# Side-chain substitutions in an antibody Fv against a head-to-tail stopper

Target, the head-to-tail stopper from Micrococcales: MGSMRHRGGETVTLHPLIDGAEDAHGNPIEEWGPDVERKKCAIEPRVHEVDTELGRSAVIYGFNVYDTFDSPVAEKDEMTVRGVRCKVDGEIARWLNPFTGQPKGSVITLKRVDG

Starting Fv: VH: QVQLVQSGAEVKKPGSSVKVSCKASGGDDGIYKISWVRQAPGQGLEWMGWIYLKFGAPNYAQKFQGRVIITADESSNTAYMELNSLKSEDTAVYYCAKHDEVYDDYSDYYDAQLQEIWGQGTMVTVSS VL: DIVLTQTPLSLPVSLGDQASISCRSSQSLLYFNGNNYLHWYLQKPGQSPKLLIYKASNRASGVPDRFSGSGSGTDFTLKISRVEAEDLGVYFCSQGYGSLPITFGAGTKLELK

Predicted structure:
């Protein structure tokens, strides 16, 4: 095997929360819309590093997802990243060019859903 | 096959700023970072930060936080590094490099971070 | 930041010699997955750095098999089995893993006696 495996963009899954969903009795419920694929995203694991007897380990507790400025992800939504179900952790950052003000991208901070 | 071409050499006075460009061409439409690394004459390499060209989101080494601004222009596929409040010790060759995230089949771990493709370098001289 | 200490800083050789360059890390670079996140670069005179070895022992594409990397944890070695003129220059070790700041050793200059 000669070639390095490079990250070059990944597909993640958006799980949109249906706002205001209720059961037949008017009680609030969690109802999820159809999955939406987001292609060509960049992924950065969020980690705590620890030393162990067998070497260093990275404990992944979430991900940062880089998407387009107009990403449809909302703060109530969830996402699956590399097979891991996550919830949005805080406000979604929208980046602008600091000199021109042009839209550049978004950074979606995610935390693994606790079991 | 990505190629990186940098702007030409610059001579600056202390207290001024410099902005170096790095144009990427010839590669895939892939998602990648551009890192900036400098090398003072006769010295080693010092990582300054990176940016995703597509997303415009930078990351800075702590030493340069507050003095360096890394930006990107996706339409021209060009990254920029601006270093402010220049001092004589900022005299160096400034490189941009394609910042690779190299992985294997283990998804639970971070990727290796390294630079396979480098620009030709830009000499910045800071003198009174 | 993780400090990388290279020895020697200068290595005079004759063509055809075996050369050995050491890199010591202030923290272990061995992770539970068995990988060591230590990389080697060569900067030939007047040129940009070129990747030689990644993850301690893997040769980058196009790198001759006379180059080999070994080591684990905090101690790493780059060996050149038979030095050729094109191998002269400065060798840097580097560590890079995840969101950690990338750092480099100070370099080892491989030069003719």
């Amino acid at each position: 095997m000669g070639s390095m495996r490079h990250r070059g963009g990944e597909t993640v899954t958006l799980h949109p929360l249906i706002d205001g969903a209720e059961d037949a009795h008017g009680n609030p419920i969690e109802e999820w819309g159809p999955d939406v694929e987001r292609k060509k995203c960049a992924i950065e694991p969020r980690v705590h590093e620890v030393d162990t007897e067998l070497g260093r380990s990275a404990v992944i507790y979430g991900f940062n997802v880089y998407d387009t400025f107009d990403s449809p992800v909302a703060e109530k939504d969830e996402m699956t990243v590399r097979g891991v179900r996550c919830k949005v952790d805080g406000e979604i950052a929208r980046w602008l060019n600091p000199f021109t003000g042009q839209p550049k991208g978004s950074v979606i901070t995610l935390k693994r859903v606790d079991g | 096959q990505v190629q990186l071409v940098q702007s030409g050499a610059e001579v600056k006075k202390p207290g001024s700023s410099v902005k170096v460009s790095c144009k990427a061409s010839g590669g895939d439409d892939g998602i990648y970072k551009i890192s900036w690394v400098r090398q003072a004459p006769g010295q080693g390499l010092e990582w300054m930060g990176w940016i995703y060209l597509k997303f415009g989101a930078p990351n800075y080494a702590q030493k340069f936080q507050g003095r360096v601004i890394i930006t990107a222009d996706e339409s021209s596929n060009t990254a920029y590094m601006e270093l402010n409040s220049l001092k004589s010790e900022d005299t160096a060759v400034y490189y941009c490099a394609k910042h690779d995230e190299v992985y294997d089949d283990y998804s639970d771990y971070y990727d290796a971070q390294l630079q396979e493709i480098w620009g030709q370098g830009t000499m910045v001289t800071v003198s009174s | 930041d993780i400090v990388l200490t290279q020895t020697p800083l200068s290595l005079p050789v004759s063509l055809g010699d075996q050369a050995s360059i050491s890199c010591r890390s202030s923290q272990s670079l061995l992770y539970f997955n068995g990988n060591n996140y230590l990389h080697w670069y060569l900067q030939k005179p007047g040129q940009s750095p070129k990747l030689l070895i990644y993850k301690a022992s893997n040769r980058a594409s196009g790198v001759p098999d006379r180059f080999s990397g070994s080591g684990s944890g905090t101690d790493f070695t780059l060996k050149i089995s038979r030095v050729e003129a094109e191998d002269l220059g400065v060798y840097f070790c580097s560590q890079g893993y995840g969101s950690l700041p990338i750092t480099f050793g100070a370099g080892t200059k491989l030069e003719l006696k």

The site spans the target's arginine-rich N-terminal loop, a strand surface around A42, Y66 and W95, and an adjoining stretch from E44 to I60. Binder residues are always labelled heavy or light, and all others belong to the target. Numbering runs sequentially along each chain.

All structures and binding effects here are computed and would need confirming by experiment. Each round modifies the reference, the best design so far, and is compared with it.

## The heavy-chain loops and light CDR-L3

Round 1 combines heavy Y52L, V102I and D111T. Heavy Y52 rests against target A42 and Y66, heavy V102 touches M4, and heavy D111 forms a salt bridge with R7. The set is predicted to destabilize the complex greatly. The variant cannot be placed reliably, so losing the ring or the charge pair is only a possible cause.

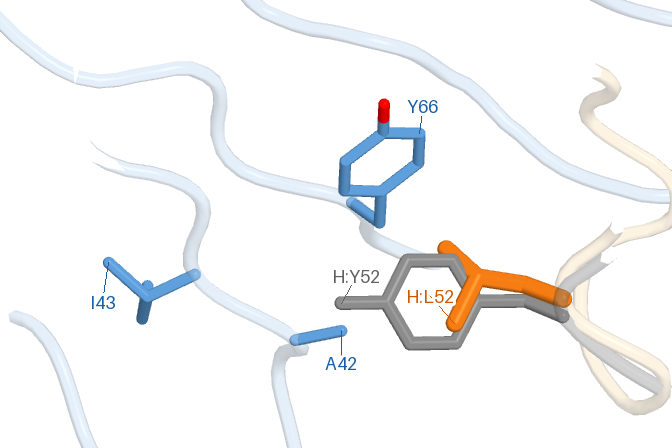
Heavy Y52L beside target A42, I43 and Y66, with the old side chain gray, the new one orange and target residues blue. In every panel, a dashed line is a polar contact in that particular model; the text goes by what most predictions agree on, which may be fewer bonds.

Round 2 makes heavy K54S, shortening a lysine that grazes target K104. The modelled interaction stays about the same. Serine grazes K104 too, suggesting that the neighbouring positive charges cost little.

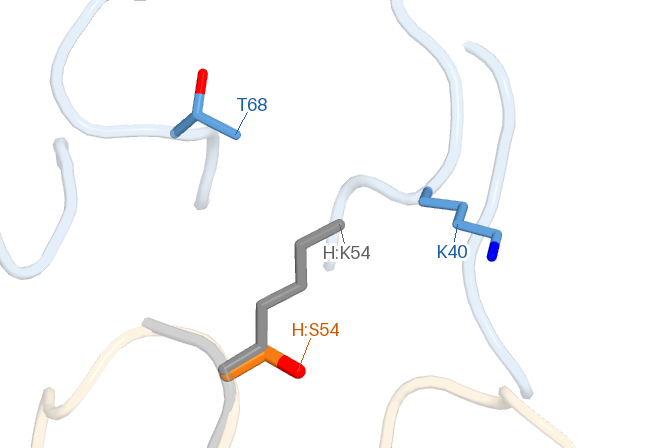
Heavy K54S with target K40 and T68.

In round 3, light Y97W enlarges a ring in faint contact with target E49 and A58. Predicted binding is essentially unchanged. Tryptophan settles against A58 while light L51 loses M4, and these changes may offset each other.

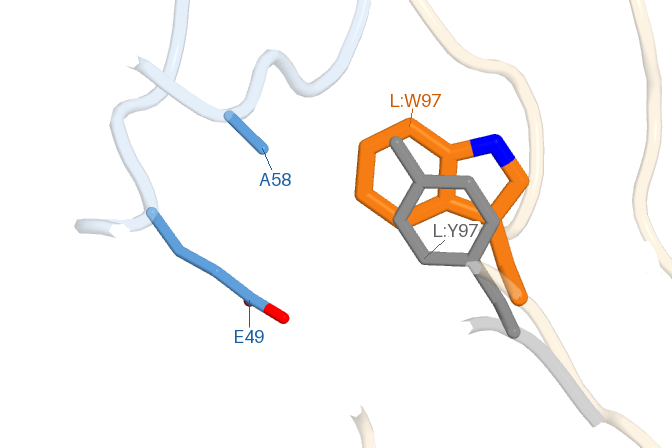
Light Y97W beside target E49 and A58.

Round 4 joins heavy A57W, Y103T and E116K. Heavy A57 sits against target Y66 and W95, heavy Y103 lies along R5 to R7 with a backbone hydrogen bond to R5, and heavy E116 touches M4. The modelled interaction gets much weaker. In a shifted pose, tryptophan also reaches A93 and V107, but neither the threonine nor the lysine holds a contact. Their lost grip on the N-terminal loop may outweigh the added packing, or the bulky ring may itself displace the binder.

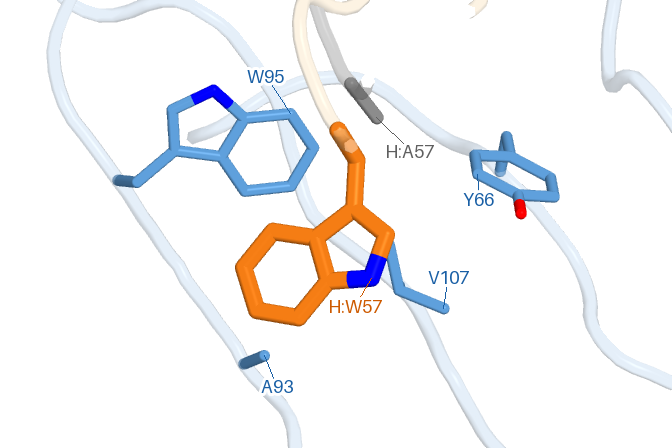
Heavy A57W among target Y66, A93, W95 and V107.

Round 5 introduces heavy Y110D with light Y31N and Y97D. Heavy Y110 covers target P45 and V47, light Y31 hydrogen-bonds to R56, and light Y97 brushes E49 and A58. Together they are predicted to impair binding. The pose moves and none of the replacements keeps a lasting contact, plausibly because short polar groups cannot cover the surface as the rings do.

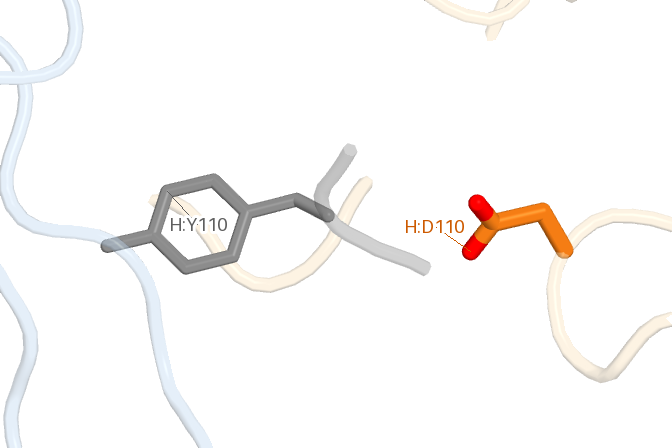
Heavy Y110D, with no target residue near enough to draw.

## CDR-H2 and its surroundings

Round 6, still from the starting design, makes heavy L53P, P58A and D105Y. Of the original residues, only heavy P58 has a persistent partner, target W95. The combination is predicted to stabilize the complex and becomes the reference.

Heavy P53 and A58 merely skim K104 and W95, respectively, and heavy Y105 has no regular partner. The pose shifts, however: heavy W50 meets Y66, heavy E74 forms a salt bridge with K104, and heavy I31 gains a backbone hydrogen bond with R7, while heavy D100 releases H6. Relocating the proline may reshape CDR-H2, although no single substitution can be credited.

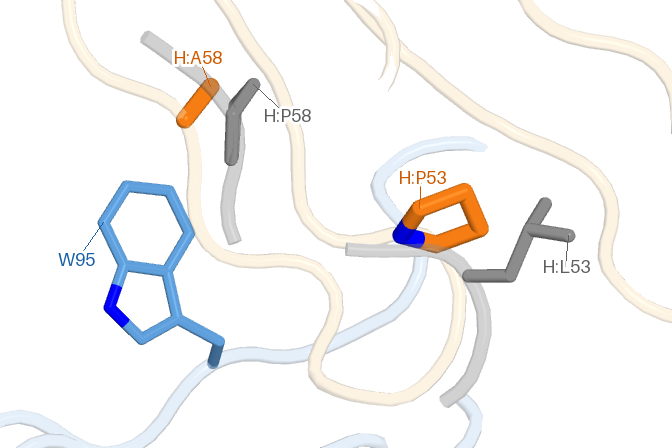
Heavy P58A and L53P with target W95.

Round 7 pairs heavy Y52K with light L30I and Y97Q. In the new reference, heavy Y52 contacts target A42 and Y66, light L30 grazes R56, and light Y97 lies across P45, V47 and I60. These substitutions are predicted to impair binding severely. No dependable pose emerges, but replacing rings on largely nonpolar patches with flexible polar chains is a likely cost.

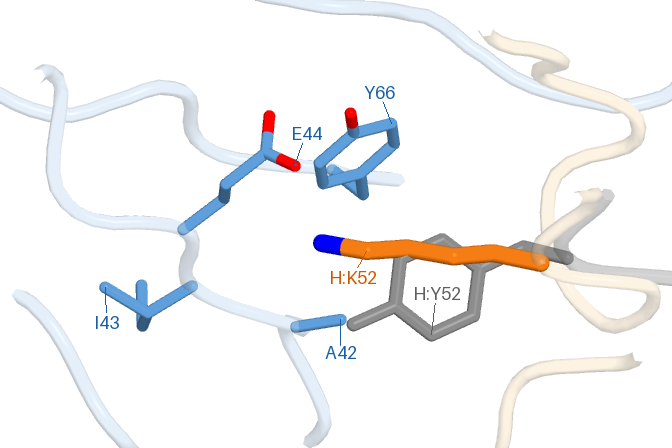
Heavy Y52K near target A42, I43, E44 and Y66.

Round 8 tests heavy V102Y, where valine brushes target S3, M4 and R5. The modelled interaction holds roughly level. Tyrosine finds no lasting partner, so this side chain probably contributes little.

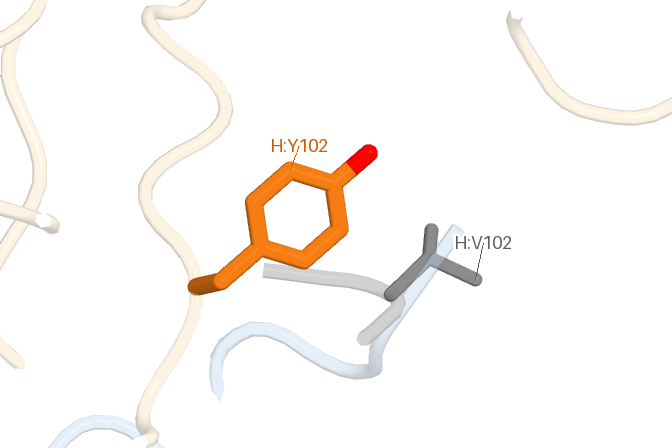
Heavy V102Y, with no target residue within drawing range.

Round 9 adds a hydroxyl through heavy F55Y. The phenylalanine nestles against target A42, Y66 and D67, and its backbone hydrogen-bonds to that of G105. The modelled interaction gets weaker. Tyrosine keeps these contacts and adds a hydrogen bond to the K40 backbone, so the contacts alone do not explain the result. Stripping water from the hydroxyl may cost more than the new bond returns.

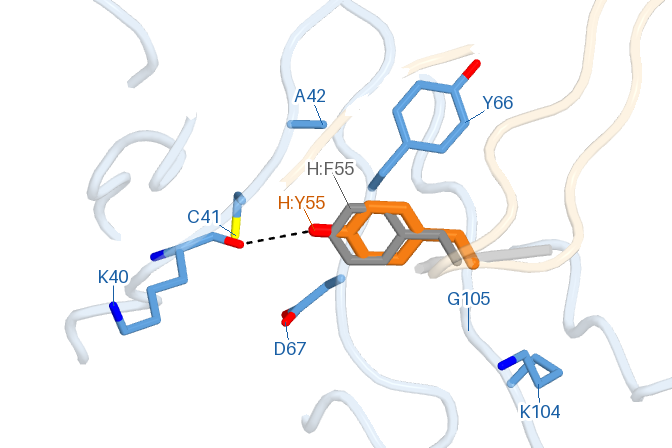
Heavy F55Y among target K40, A42, Y66, D67 and G105.

Round 10 combines heavy F55L and G56E with light Y97K. Heavy F55 occupies that same patch, heavy G56 skims target W95 and K104, and light Y97 covers P45, V47 and I60. The trio is predicted to destabilize the complex sharply, and the pose is uncertain. Lost aromatic packing and new charges beside nonpolar surfaces could both contribute.

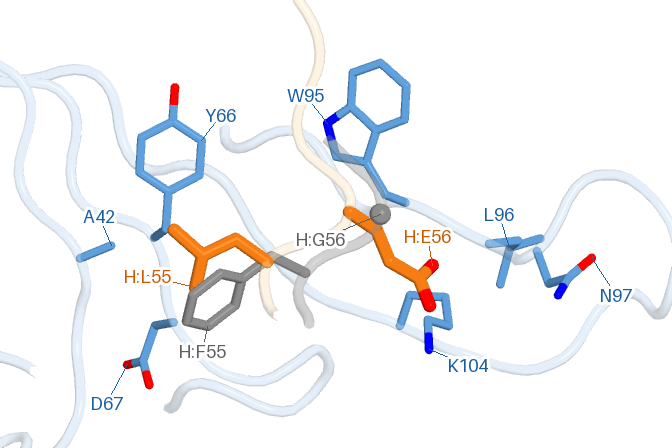
Heavy F55L and G56E near target A42, Y66, D67, W95 and K104.

## The light-chain edge and heavy-chain neighbours

Round 11 makes heavy A58L with light Q27H and S99Y. Heavy A58 grazes target W95, light Q27 touches E49, and light S99 lies against E44 while hydrogen-bonding to the backbone of P45 and V47. The modelled interaction becomes far weaker, with no trustworthy placement. One possibility is that tyrosine cannot fit where serine approaches the strand so closely.

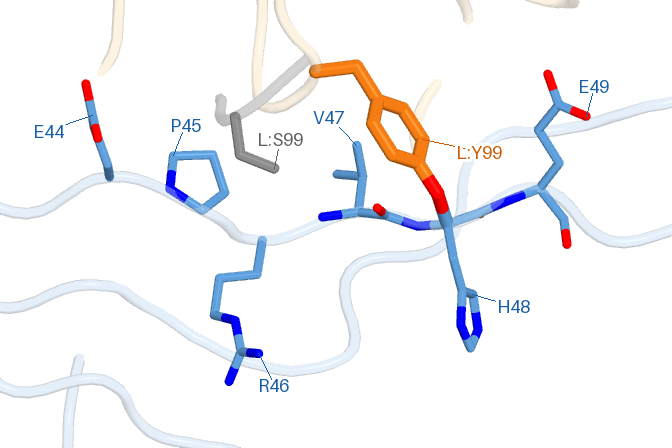
Light S99Y along target E44 to E49.

Round 12 brings together heavy F55Y, heavy S107G and light Y31D. Heavy F55 sits on target A42, Y66 and D67, heavy S107 has no regular partner, and light Y31 rests on V47 and A58. This set is predicted to impair binding greatly. Heavy Y55 hydrogen-bonds to the backbone of K40 and A42, while light D31 loses contact. The drop exceeds that for heavy F55Y alone, suggesting an added cost from the missing light-chain ring or a more flexible CDR-H3.

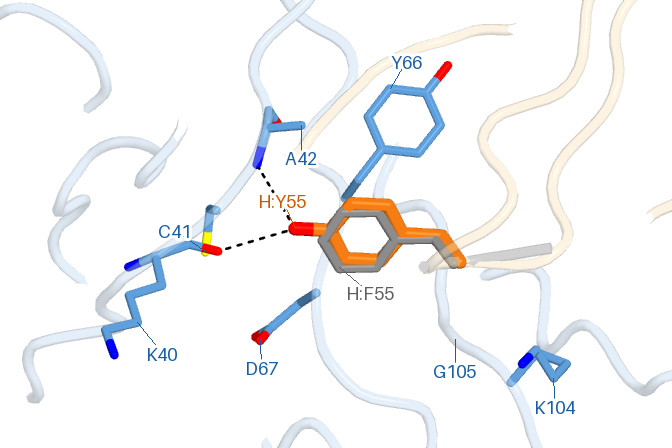
Heavy F55Y with target K40, C41, A42, Y66 and D67.

## CDR-H3 and the strand surface

Round 13 tries heavy S107L, at a serine that does not consistently reach the target. Predicted stability hardly moves. Leucine also stays unengaged. Elsewhere, heavy Y109 gains contact with target R82 as heavy D111 loses its salt bridge there, among other changes that seem to balance.

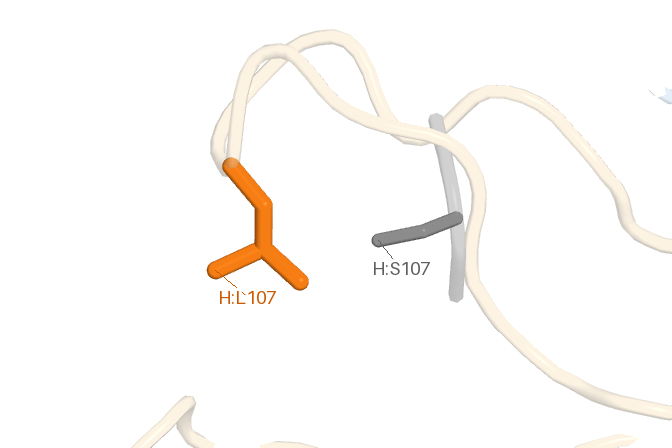
Heavy S107L, with no target residue close enough to show.

Round 14 combines heavy F55D and Y110Q with light F32D. Heavy F55 lies against target A42, Y66 and D67, heavy Y110 brushes R7, and light F32 lacks a stable contact. The substitutions are predicted to destabilize the complex severely. The pose is unresolved, though an aspartate beside D67 would plausibly trade packing for repulsion.

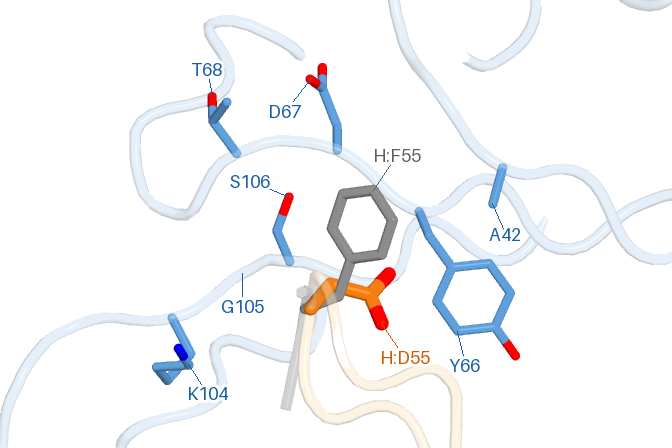
Heavy F55D near target A42, Y66, D67 and G105.

Round 15 removes a hydroxyl through heavy Y52F, on the ring touching target A42 and Y66. The modelled interaction is about as strong as before, and the round 6 design remains the reference. Phenylalanine keeps both partners, suggesting that the ring does most of the work in this pose.

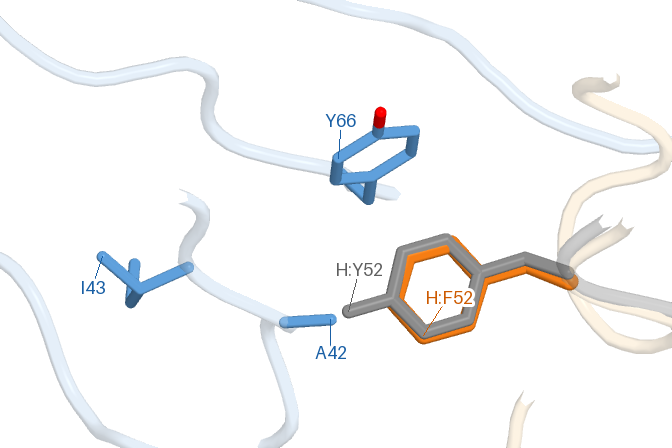
Heavy Y52F beside target A42, I43 and Y66.

Round 16 makes heavy E101Y, replacing a glutamate that leans on target R7. It is predicted to improve binding, and the variant becomes the reference. Tyrosine lies against G9, E10 and A42 and hydrogen-bonds to E10 and the I43 backbone. Heavy Y52 also gains a hydrogen bond to E44, although heavy D111 loses its salt bridge with R82. A neutral ring probably suits this acidic neighbourhood better than a carboxylate, and it links the loop to the strand.

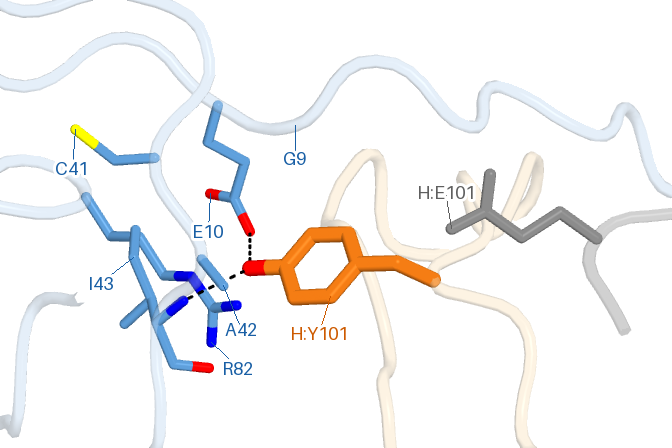
Heavy E101Y among target G9, E10, A42, I43 and R82.

## The whole interface

The best design overall comes from round 16 and carries heavy L53P, P58A, E101Y and D105Y. Its modelled interaction is far stronger than the starting design's, and its interface is confidently predicted.

Final Fv: VH: QVQLVQSGAEVKKPGSSVKVSCKASGGDDGIYKISWVRQAPGQGLEWMGWIYPKFGAANYAQKFQGRVIITADESSNTAYMELNSLKSEDTAVYYCAKHDYVYDYYSDYYDAQLQEIWGQGTMVTVSS VL: DIVLTQTPLSLPVSLGDQASISCRSSQSLLYFNGNNYLHWYLQKPGQSPKLLIYKASNRASGVPDRFSGSGSGTDFTLKISRVEAEDLGVYFCSQGYGSLPITFGAGTKLELK

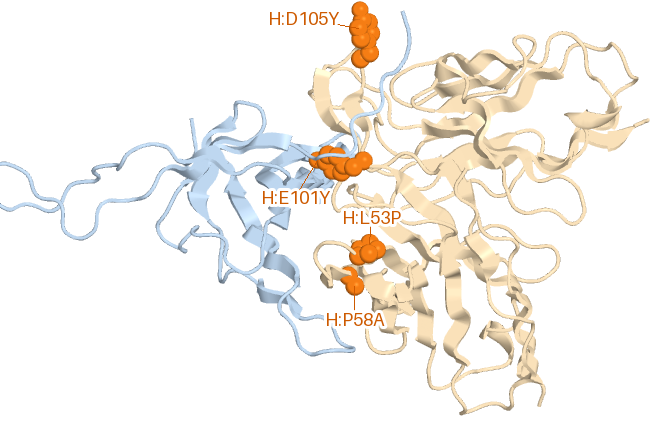
The final complex, with the target pale blue, the binder pale orange and side chains that differ from the start as orange spheres.

The predictions favor aromatic rings around target A42 and Y66: phenylalanine at heavy 55, tyrosine or phenylalanine at heavy 52, and tyrosine at heavy 101, reaching toward E10. The heavy 52 hydroxyl is tested only before it bonds to E44, so it may matter in the final design. Heavy P53, A58 and Y105 are favored as a group.

Along target P45 to I60, the models favor keeping rings at light 31 and 97 and a small hydrogen-bonding residue at light 99, though this evidence comes mostly from combined substitutions. In the final model, acidic heavy D28 and D100 pair with the N-terminal arginines, and heavy E74 with K104.

The predictions argue against a hydroxyl at heavy 55 and against combinations that swap contacting rings for charged or small polar groups. The single substitutions tried at heavy 54, 102 and 107, which scarcely meet the target, offer no clear predicted gain.